# Shaping a minibinder for a Streptomyces ATP-binding protein

The target was an ATP-binding protein from Streptomyces.

Target sequence: MDTAIASTARPRTVHHLLPSGPRAAGEARRSAARTLALHPVRCPQETACDILLIASELATNAVRHALPPYALTISLDRGRAGICVSDGSLSLPRRGDGHGPDATRGRGLQIVRALGADLFVSRSPRGKQVIAVITWRDP

Starting binder sequence: MTEEEEFRAEVRVNIFMYGPEAELARLEAEAASSSVSEEMRAIIREVIEELRTLIEEEARRRLGL

Structure prediction before any mutation:
């Protein structure tokens, strides 16, 4: 009987509280590396490196532009990953900064998009989440 | 982070990774599971309601109304 009790198959999801200041990026990158090492998701080396960089850039964006507390959430599944940094900011970004739609949240978020990730922002009474979703072809 | 905060963060990531309908189905299965506490089940049900509202709002936007 090869049937697993898998009626609710889930990605591997981990959470890591991030420090304020310059150490956040390194902690985010290390957490992402640990998650990839422990999860049986197969991804090309290049994609693994991209996930680490995305985690680092999102963490940098949060500590540079937003209020604590900061947290990283990473979900891994076959052919896709979600990388999220949460912060305690309840304020909306200022619309009147004079920038176009992709002036955006700084150079780090442009890098995330250049790596091929889709970026999303979600707000709730508990804070703000910036989410990157990256996909790859499952070998 | 509290267990609730971690759960809600996971749901948000899954919505963007898989879409809200797939996440709703996952949450409905989890709420039916005998392995979750009643406190967590209540949180799951609250999130299910929030997600159903999101799905309805998105459906209206897609119709161009």
């Amino acid at each position: 009987m090869d049937t697993a009790i898998a009626s609710t198959a889930r990605p591997r999801t981990v959470h890591h509280l991030l420090p304020s200041g310059p150490r956040a990026a390194g902690e985010a990158r290390r957490s992402a590396a640990r998650t990839l090492a422990l999860h049986p998701v197969r991804c090309p080396q290049e994609t693994a490196c991209d996930i680490l960089l995305i985690a680092s850039e999102l963490a940098t964006n949060a500590v540079r532009h937003a209020l604590p507390p900061y947290a990283l959430t990473i979900s891994l599944d076959r052919g896709r990953a979600g990388i999220c940094v949460s912060d305690g900011s309840l304020s909306l970004p200022r619309r009147g900064d004079g920038h176009g739609p992709d002036a955006t949240r700084g150079r780090g978020l442009q890098i995330v998009r250049a790596l091929g990730a889709d970026l999303f922002v979600s707000r709730s009474p508990r804070g703000k989440q910036v989410i990157a979703v990256i996909t790859w072809r499952d070998p | 982070m509290t267990e609730e905060e971690e759960f809600r963060a996971e749901v948000r990531v899954n919505i963007f990774m898989y879409g809200p309908e797939a996440e709703l189905a996952r949450l409905e299965a989890e709420a039916a599971s005998s392995s979750v506490s009643e406190e967590m089940r209540a949180i799951i049900r609250e999130v299910i309601e929030e997600l159903r509202t999101l799905i309805e709002e998105e459906a209206r936007r897609r119709l161009g109304l």

All structures and binding outcomes described here were computed, and none was measured.

## Round 1

Glycine in place of Ala9, in the binder's first helix, was computed to be negative for binding against the starting design, which remained the baseline. Alanine had rested on the target's strand residue Thr73, which glycine only grazed. A new salt bridge from binder Glu10 to target Arg10 did not compensate. Losing the methyl group probably cost both packing and helix stability.

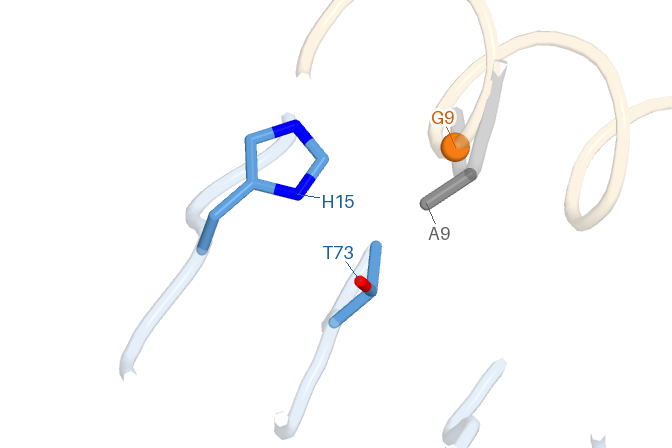
Glycine (orange) in place of binder Ala9 (gray), with target His15 and Thr73 (blue). These views use one predicted model apiece and draw its polar contacts as dashes; some don't hold up in repeat predictions, and the text doesn't count them.

## Round 2

With alanine in place of Arg8 and phenylalanine in place of Met17, both in the first helix, predicted binding fell sharply. Arg8 had lain against the like-charged target Arg126. Met17 had nestled among target Ser75, Arg80, Ala81, Gly82 and Val133, with a backbone hydrogen bond to Arg80. The variant could not be placed reliably on the target, so contacts could not explain the loss. Neither mutation was kept.

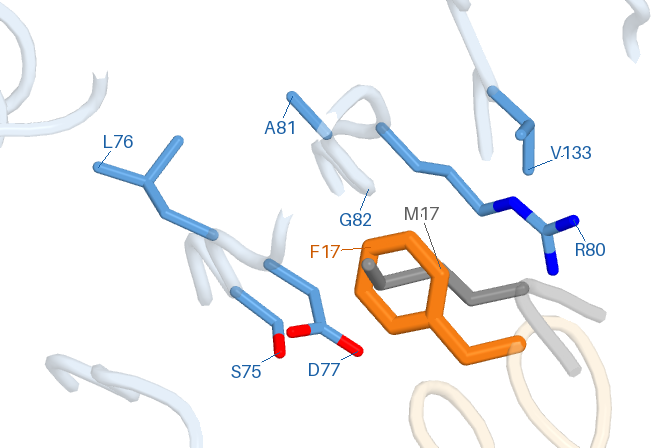
Phenylalanine in place of binder Met17, with target Ser75, Arg80, Ala81, Gly82 and Val133.

## Round 3

Given leucine in place of Met1 and histidine in place of Val13, the variant was expected to bind far more weakly than the baseline. The terminal Met1 had touched target Leu17 and Ala71, while Val13, in the first helix, had covered target Thr73, Gly82 and Cys84. No dependable binding arrangement emerged, and the pair was dropped. A polar ring may have fitted poorly in valine's space, though its effect was not isolated.

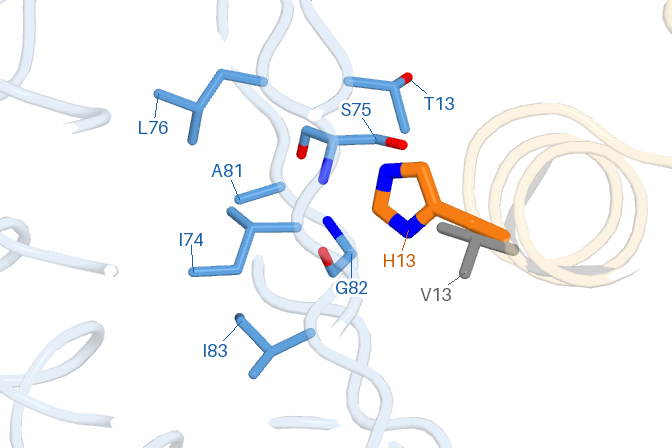
Histidine in place of binder Val13, overlaid on the earlier design's pose, with target Thr13, Ser75 and Gly82.

## Round 4

The change was leucine in place of both Glu10 and Ala29; the predicted effect was a much looser hold on the target. Glu10, in the first helix, had leaned on target Thr13, whereas Ala29, in the second, had made no lasting contact. That made the loss of glutamate the likelier cause, but the modelled complex was too uncertain to confirm it. The baseline stood.

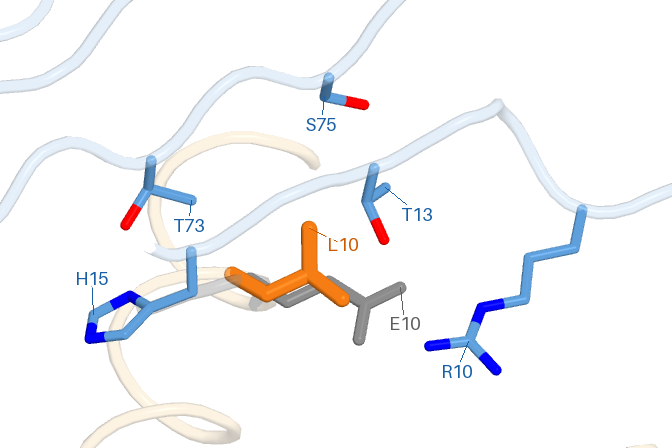
Leucine in place of binder Glu10, with target Arg10, Thr13 and His15.

## Round 5

With tryptophan in place of Phe16, in the first helix, the binder was expected to bind less tightly. Phenylalanine had met target Phe120, Ser122 and Ile131. Tryptophan retained the hydrophobic partners but lost Ser122, suggesting that this strand surface had no use for a larger ring. Phenylalanine stayed.

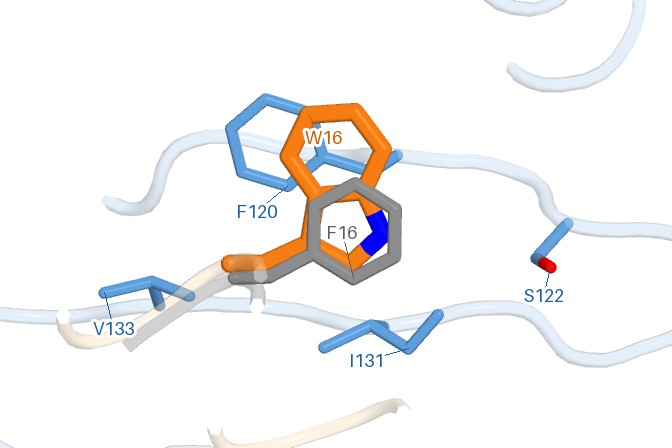
Tryptophan in place of binder Phe16, with target Phe120, Ser122 and Ile131.

## Round 6

Lysine in place of Glu6, in the first helix, was computed to be positive for binding against the baseline. Both residues lay against target His15, and the backbone hydrogen bond to it disappeared with lysine, so direct contacts did not explain the gain. The charge reversal may have eased repulsion within the binder's glutamate-rich opening stretch. Lys6 entered the baseline.

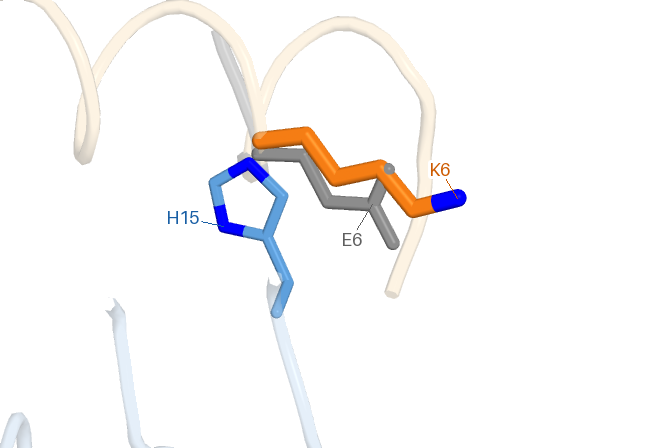
Lysine in place of binder Glu6, with target His15.

## Round 7

With arginine in place of Lys6 and isoleucine in place of Leu24, predicted binding dropped steeply. Arginine stayed on target His15 and restored the backbone hydrogen bond. Binder Arg12 gained contact with target Gln129, but binder Met1 left target His15 and Ala71. Position 24, in the second helix, had no steady partner on the target either way. The displaced terminus may have mattered, or the β-branched isoleucine may have disturbed the fold. Both mutations were discarded.

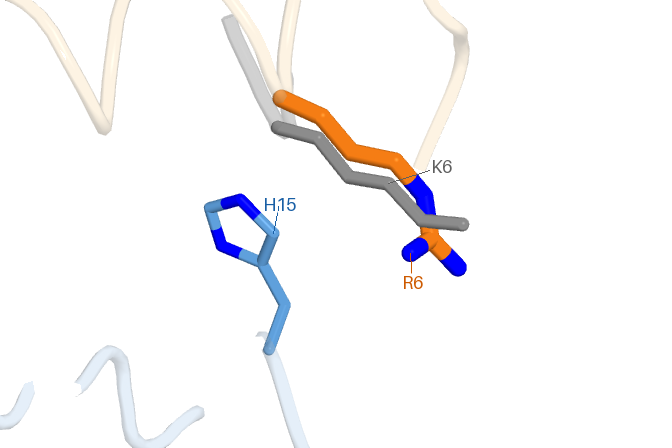
Arginine in place of binder Lys6, with target His15.

## Round 8

Given aspartate in place of Glu10 and arginine in place of Tyr18, both in the first helix, the variant was expected to fall far short of the baseline in binding. Aspartate still touched target Thr13 and added a hydrogen bond to target His15. Tyrosine had lain across target Asp77 and Arg80, hydrogen-bonding to the former. Arginine traded these contacts for a salt bridge to Asp77 and came near the target's own Arg12. Lost ring packing and charge repulsion plausibly outweighed the new bonds, and the pair was set aside.

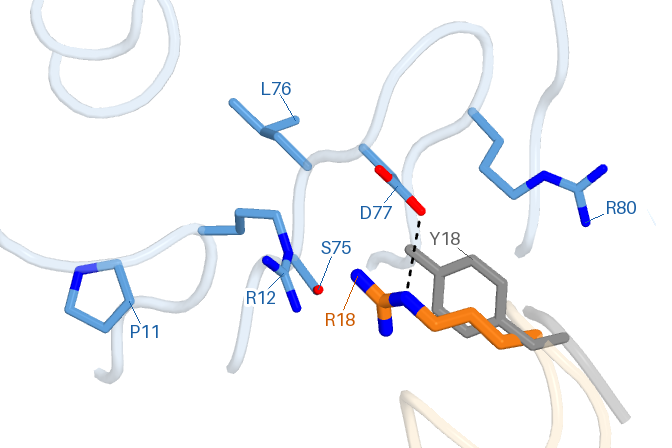
Arginine in place of binder Tyr18, with target Arg12, Asp77 and Arg80.

## Round 9

The change was glutamine in place of binder Arg12 and proline in place of Ser34; the predicted effect was a tighter hold. In the first helix, glutamine preserved arginine's hydrogen bond to target Ser122, while its packing shifted from that serine to target Gln129. Position 34, in a loop, made no consistent target contact before or after. A neutral side chain may have suited this arginine-bordered site, or proline may have stiffened the loop. Both were carried forward.

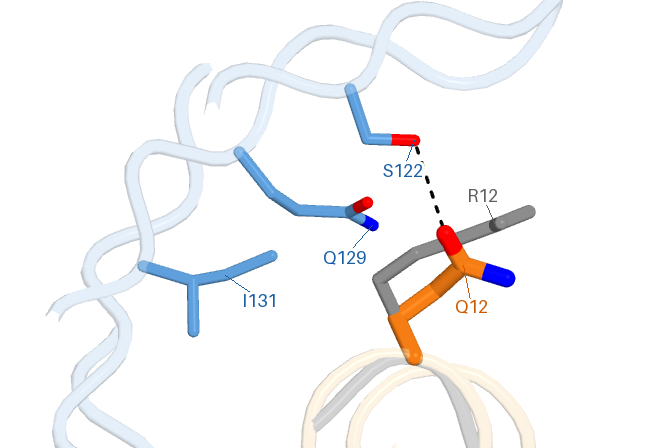
Glutamine in place of binder Arg12, with target Ser122, Gln129 and Ile131.

## Round 10

With isoleucine in place of Glu10, the binder was expected to bind less tightly. In this baseline, glutamate both touched and hydrogen-bonded to target Thr13, and isoleucine could only touch it. Binder Asn14 gained a hydrogen bond to target Ser75, but binder Met1, Arg8 and Ala9 lost their packing against target Ala71, Arg126 and Thr73, respectively. The glutamate's polar tip apparently helped to seat the helix, and it was retained.

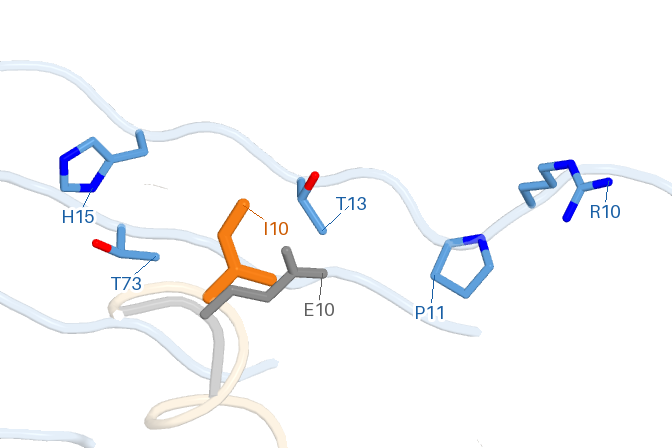
Isoleucine in place of binder Glu10, with target Arg10, Thr13 and His15.

## Round 11

Isoleucine in place of Ala9, together with alanine in place of Phe16, was computed to be positive for binding against the baseline. Isoleucine reached target His15 as well as Thr73, and the small Ala16 still met target Phe120 and Ile131. Binder Glu10 gained packing and a hydrogen bond with His15, and binder Gln12 settled against target Ser122, although binder Val13 left target Gly82. Adding bulk at one point and removing it two turns along may have let the helix sit better on the sheet. The pair joined the baseline, their separate contributions unknown.

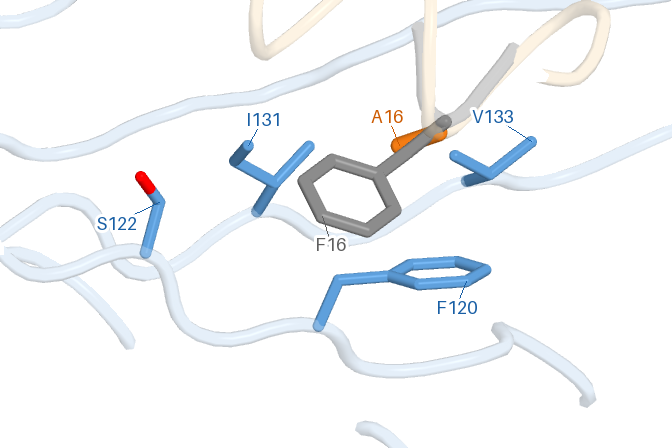
Alanine in place of binder Phe16, with target Phe120, Ser122 and Ile131.

## Round 12

With alanine in place of both Ile9 and Val13, predicted binding fell greatly. Ala9 kept target Thr73 but no longer reached His15, and binder Glu10 also lost its hold on that histidine. Valine had pressed against target Cys84 and Ile131, whereas Ala13 merely brushed target Ser75 and Ile131. Methyl groups probably left the middle of the interface underfilled. The baseline was unchanged.

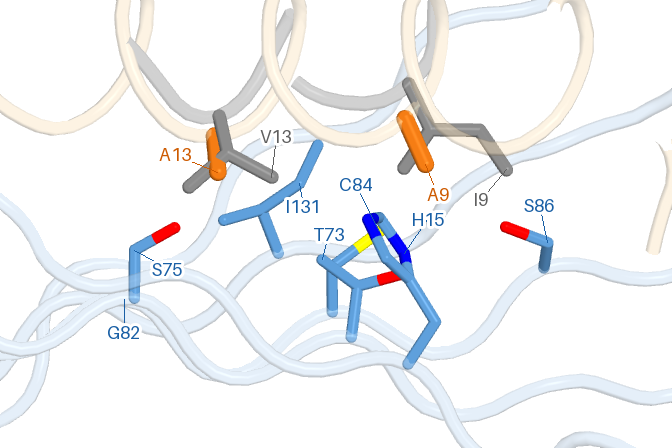
Alanine in place of binder Ile9 and Val13, with target His15, Thr73, Cys84 and Ile131.

## Round 13

Given methionine in place of Glu5, in the first helix, the variant was expected to roughly equal the baseline in binding. Glutamate had only skimmed the target's loop residue Arg126, and methionine found no regular partner. The position seemed too peripheral to matter much, and the mutation was not adopted.

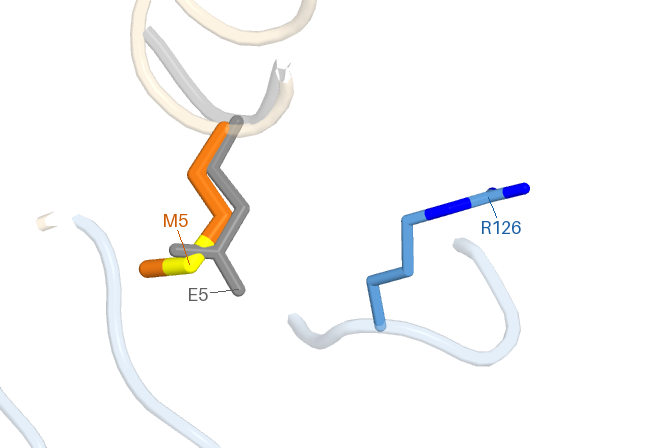
Methionine in place of binder Glu5, with target Arg126.

## Round 14

The change was phenylalanine in place of both Lys6 and Ile9; the predicted effect was a looser hold. Phe6 remained on target His15, but Phe9 abandoned His15 and Thr73 for target Ser86 and Gln129. Binder Met1 and Glu10 also lost the histidine. New contacts, including binder Met1 with target Pro69, apparently did not repay the disruption around His15. Neither ring was kept.

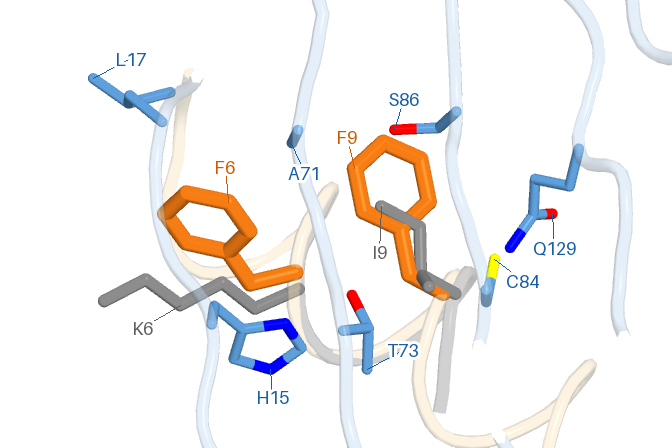
Phenylalanine in place of binder Lys6 and Ile9, with target His15, Thr73, Ser86 and Gln129.

## Round 15

With serine in place of Glu10 and leucine in place of Ala16, the binder was expected to bind much less tightly. Serine preserved the hydrogen bond to target His15 but lacked glutamate's packing there and on target Thr13. Leucine reached only the partners alanine already had. Binder Ile9, Gln12 and Val13 lost their packing against target His15, Ser122 and Cys84, respectively, suggesting that the helix had shifted. The pair was rejected.

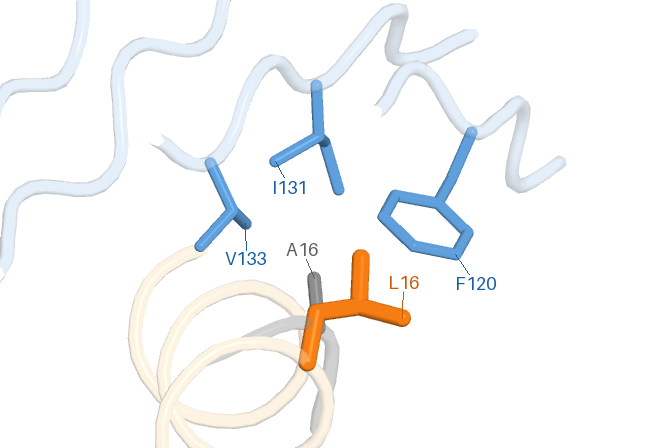
Leucine in place of binder Ala16, with target Phe120, Ile131 and Val133.

## Round 16

Tyrosine in place of Val13, together with lysine in place of Arg26, was computed to be strongly negative for binding against the baseline. Valine had sat on target Cys84 and Ile131, and Arg26, in the second helix, against the like-charged target Arg10. The variant's position on the target was unresolved, so crowding by the large ring remained only a plausible cause. The baseline stood.

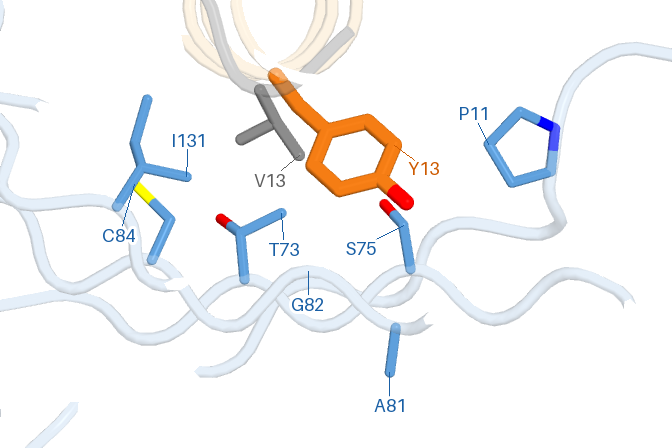
Tyrosine in place of binder Val13, with target Thr73, Gly82, Cys84 and Ile131.

## Round 17

With leucine in place of Val13 and phenylalanine in place of Met17, predicted binding fell. Leucine added target Thr73, Ser75 and Gly82 to valine's partners, and phenylalanine added target Pro11 to methionine's. Binder Ala16, however, lost target Ile131. The larger side chains may have propped the helix away from the sheet even as they touched more of it. Neither was carried forward.

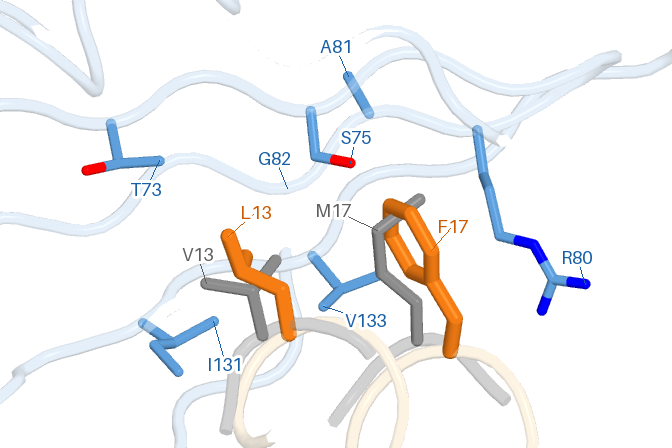
Leucine in place of binder Val13 and phenylalanine in place of Met17, with target Thr73, Ser75, Arg80, Gly82 and Ile131.

## The resulting design

The best design was the one from round 11, carrying Lys6, Ile9, Gln12, Ala16 and Pro34. It was predicted to bind far better than the start, with a confidently modelled interface.

Final binder sequence: MTEEEKFRIEVQVNIAMYGPEAELARLEAEAASPSVSEEMRAIIREVIEELRTLIEEEARRRLGL

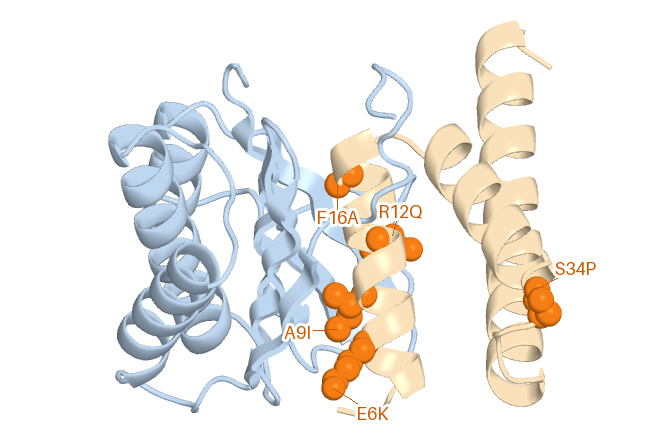
The final complex, with the target in pale blue, the binder in pale orange and side chains that differ from the start as orange spheres.

## What this target wants from a binder

The predictions favored a helix lying closely along the target's strands, with nonpolar side chains of well-matched size at its center. Binder Ile9 spanned target His15 and Thr73, compact Val13 met target Cys84 and Ile131, and small Ala16, introduced alongside Ile9, sufficed against target Phe120 and Ile131. The binder's flexible Met17 filled the patch formed by target Ser75, Arg80, Ala81, Gly82 and Val133.

Around that center, they favored polar residues that also packed. Binder Glu10, Gln12 and Tyr18 each combined close contact with a hydrogen bond, to target His15, Ser122 and Asp77, respectively. At binder position 6, beside His15, lysine was preferred to glutamate.

Single mutations argued against glycine at binder position 9, isoleucine at 10 and tryptophan at 16. Paired mutations argued, less conclusively, against every tested replacement of Val13, the other replacements of Glu10, arginine at 6 or 18, leucine at 16, and phenylalanine at 6, 9 or 17. Added bulk or a new polar bond tended to bring no predicted benefit when other parts of the binder lost their seating.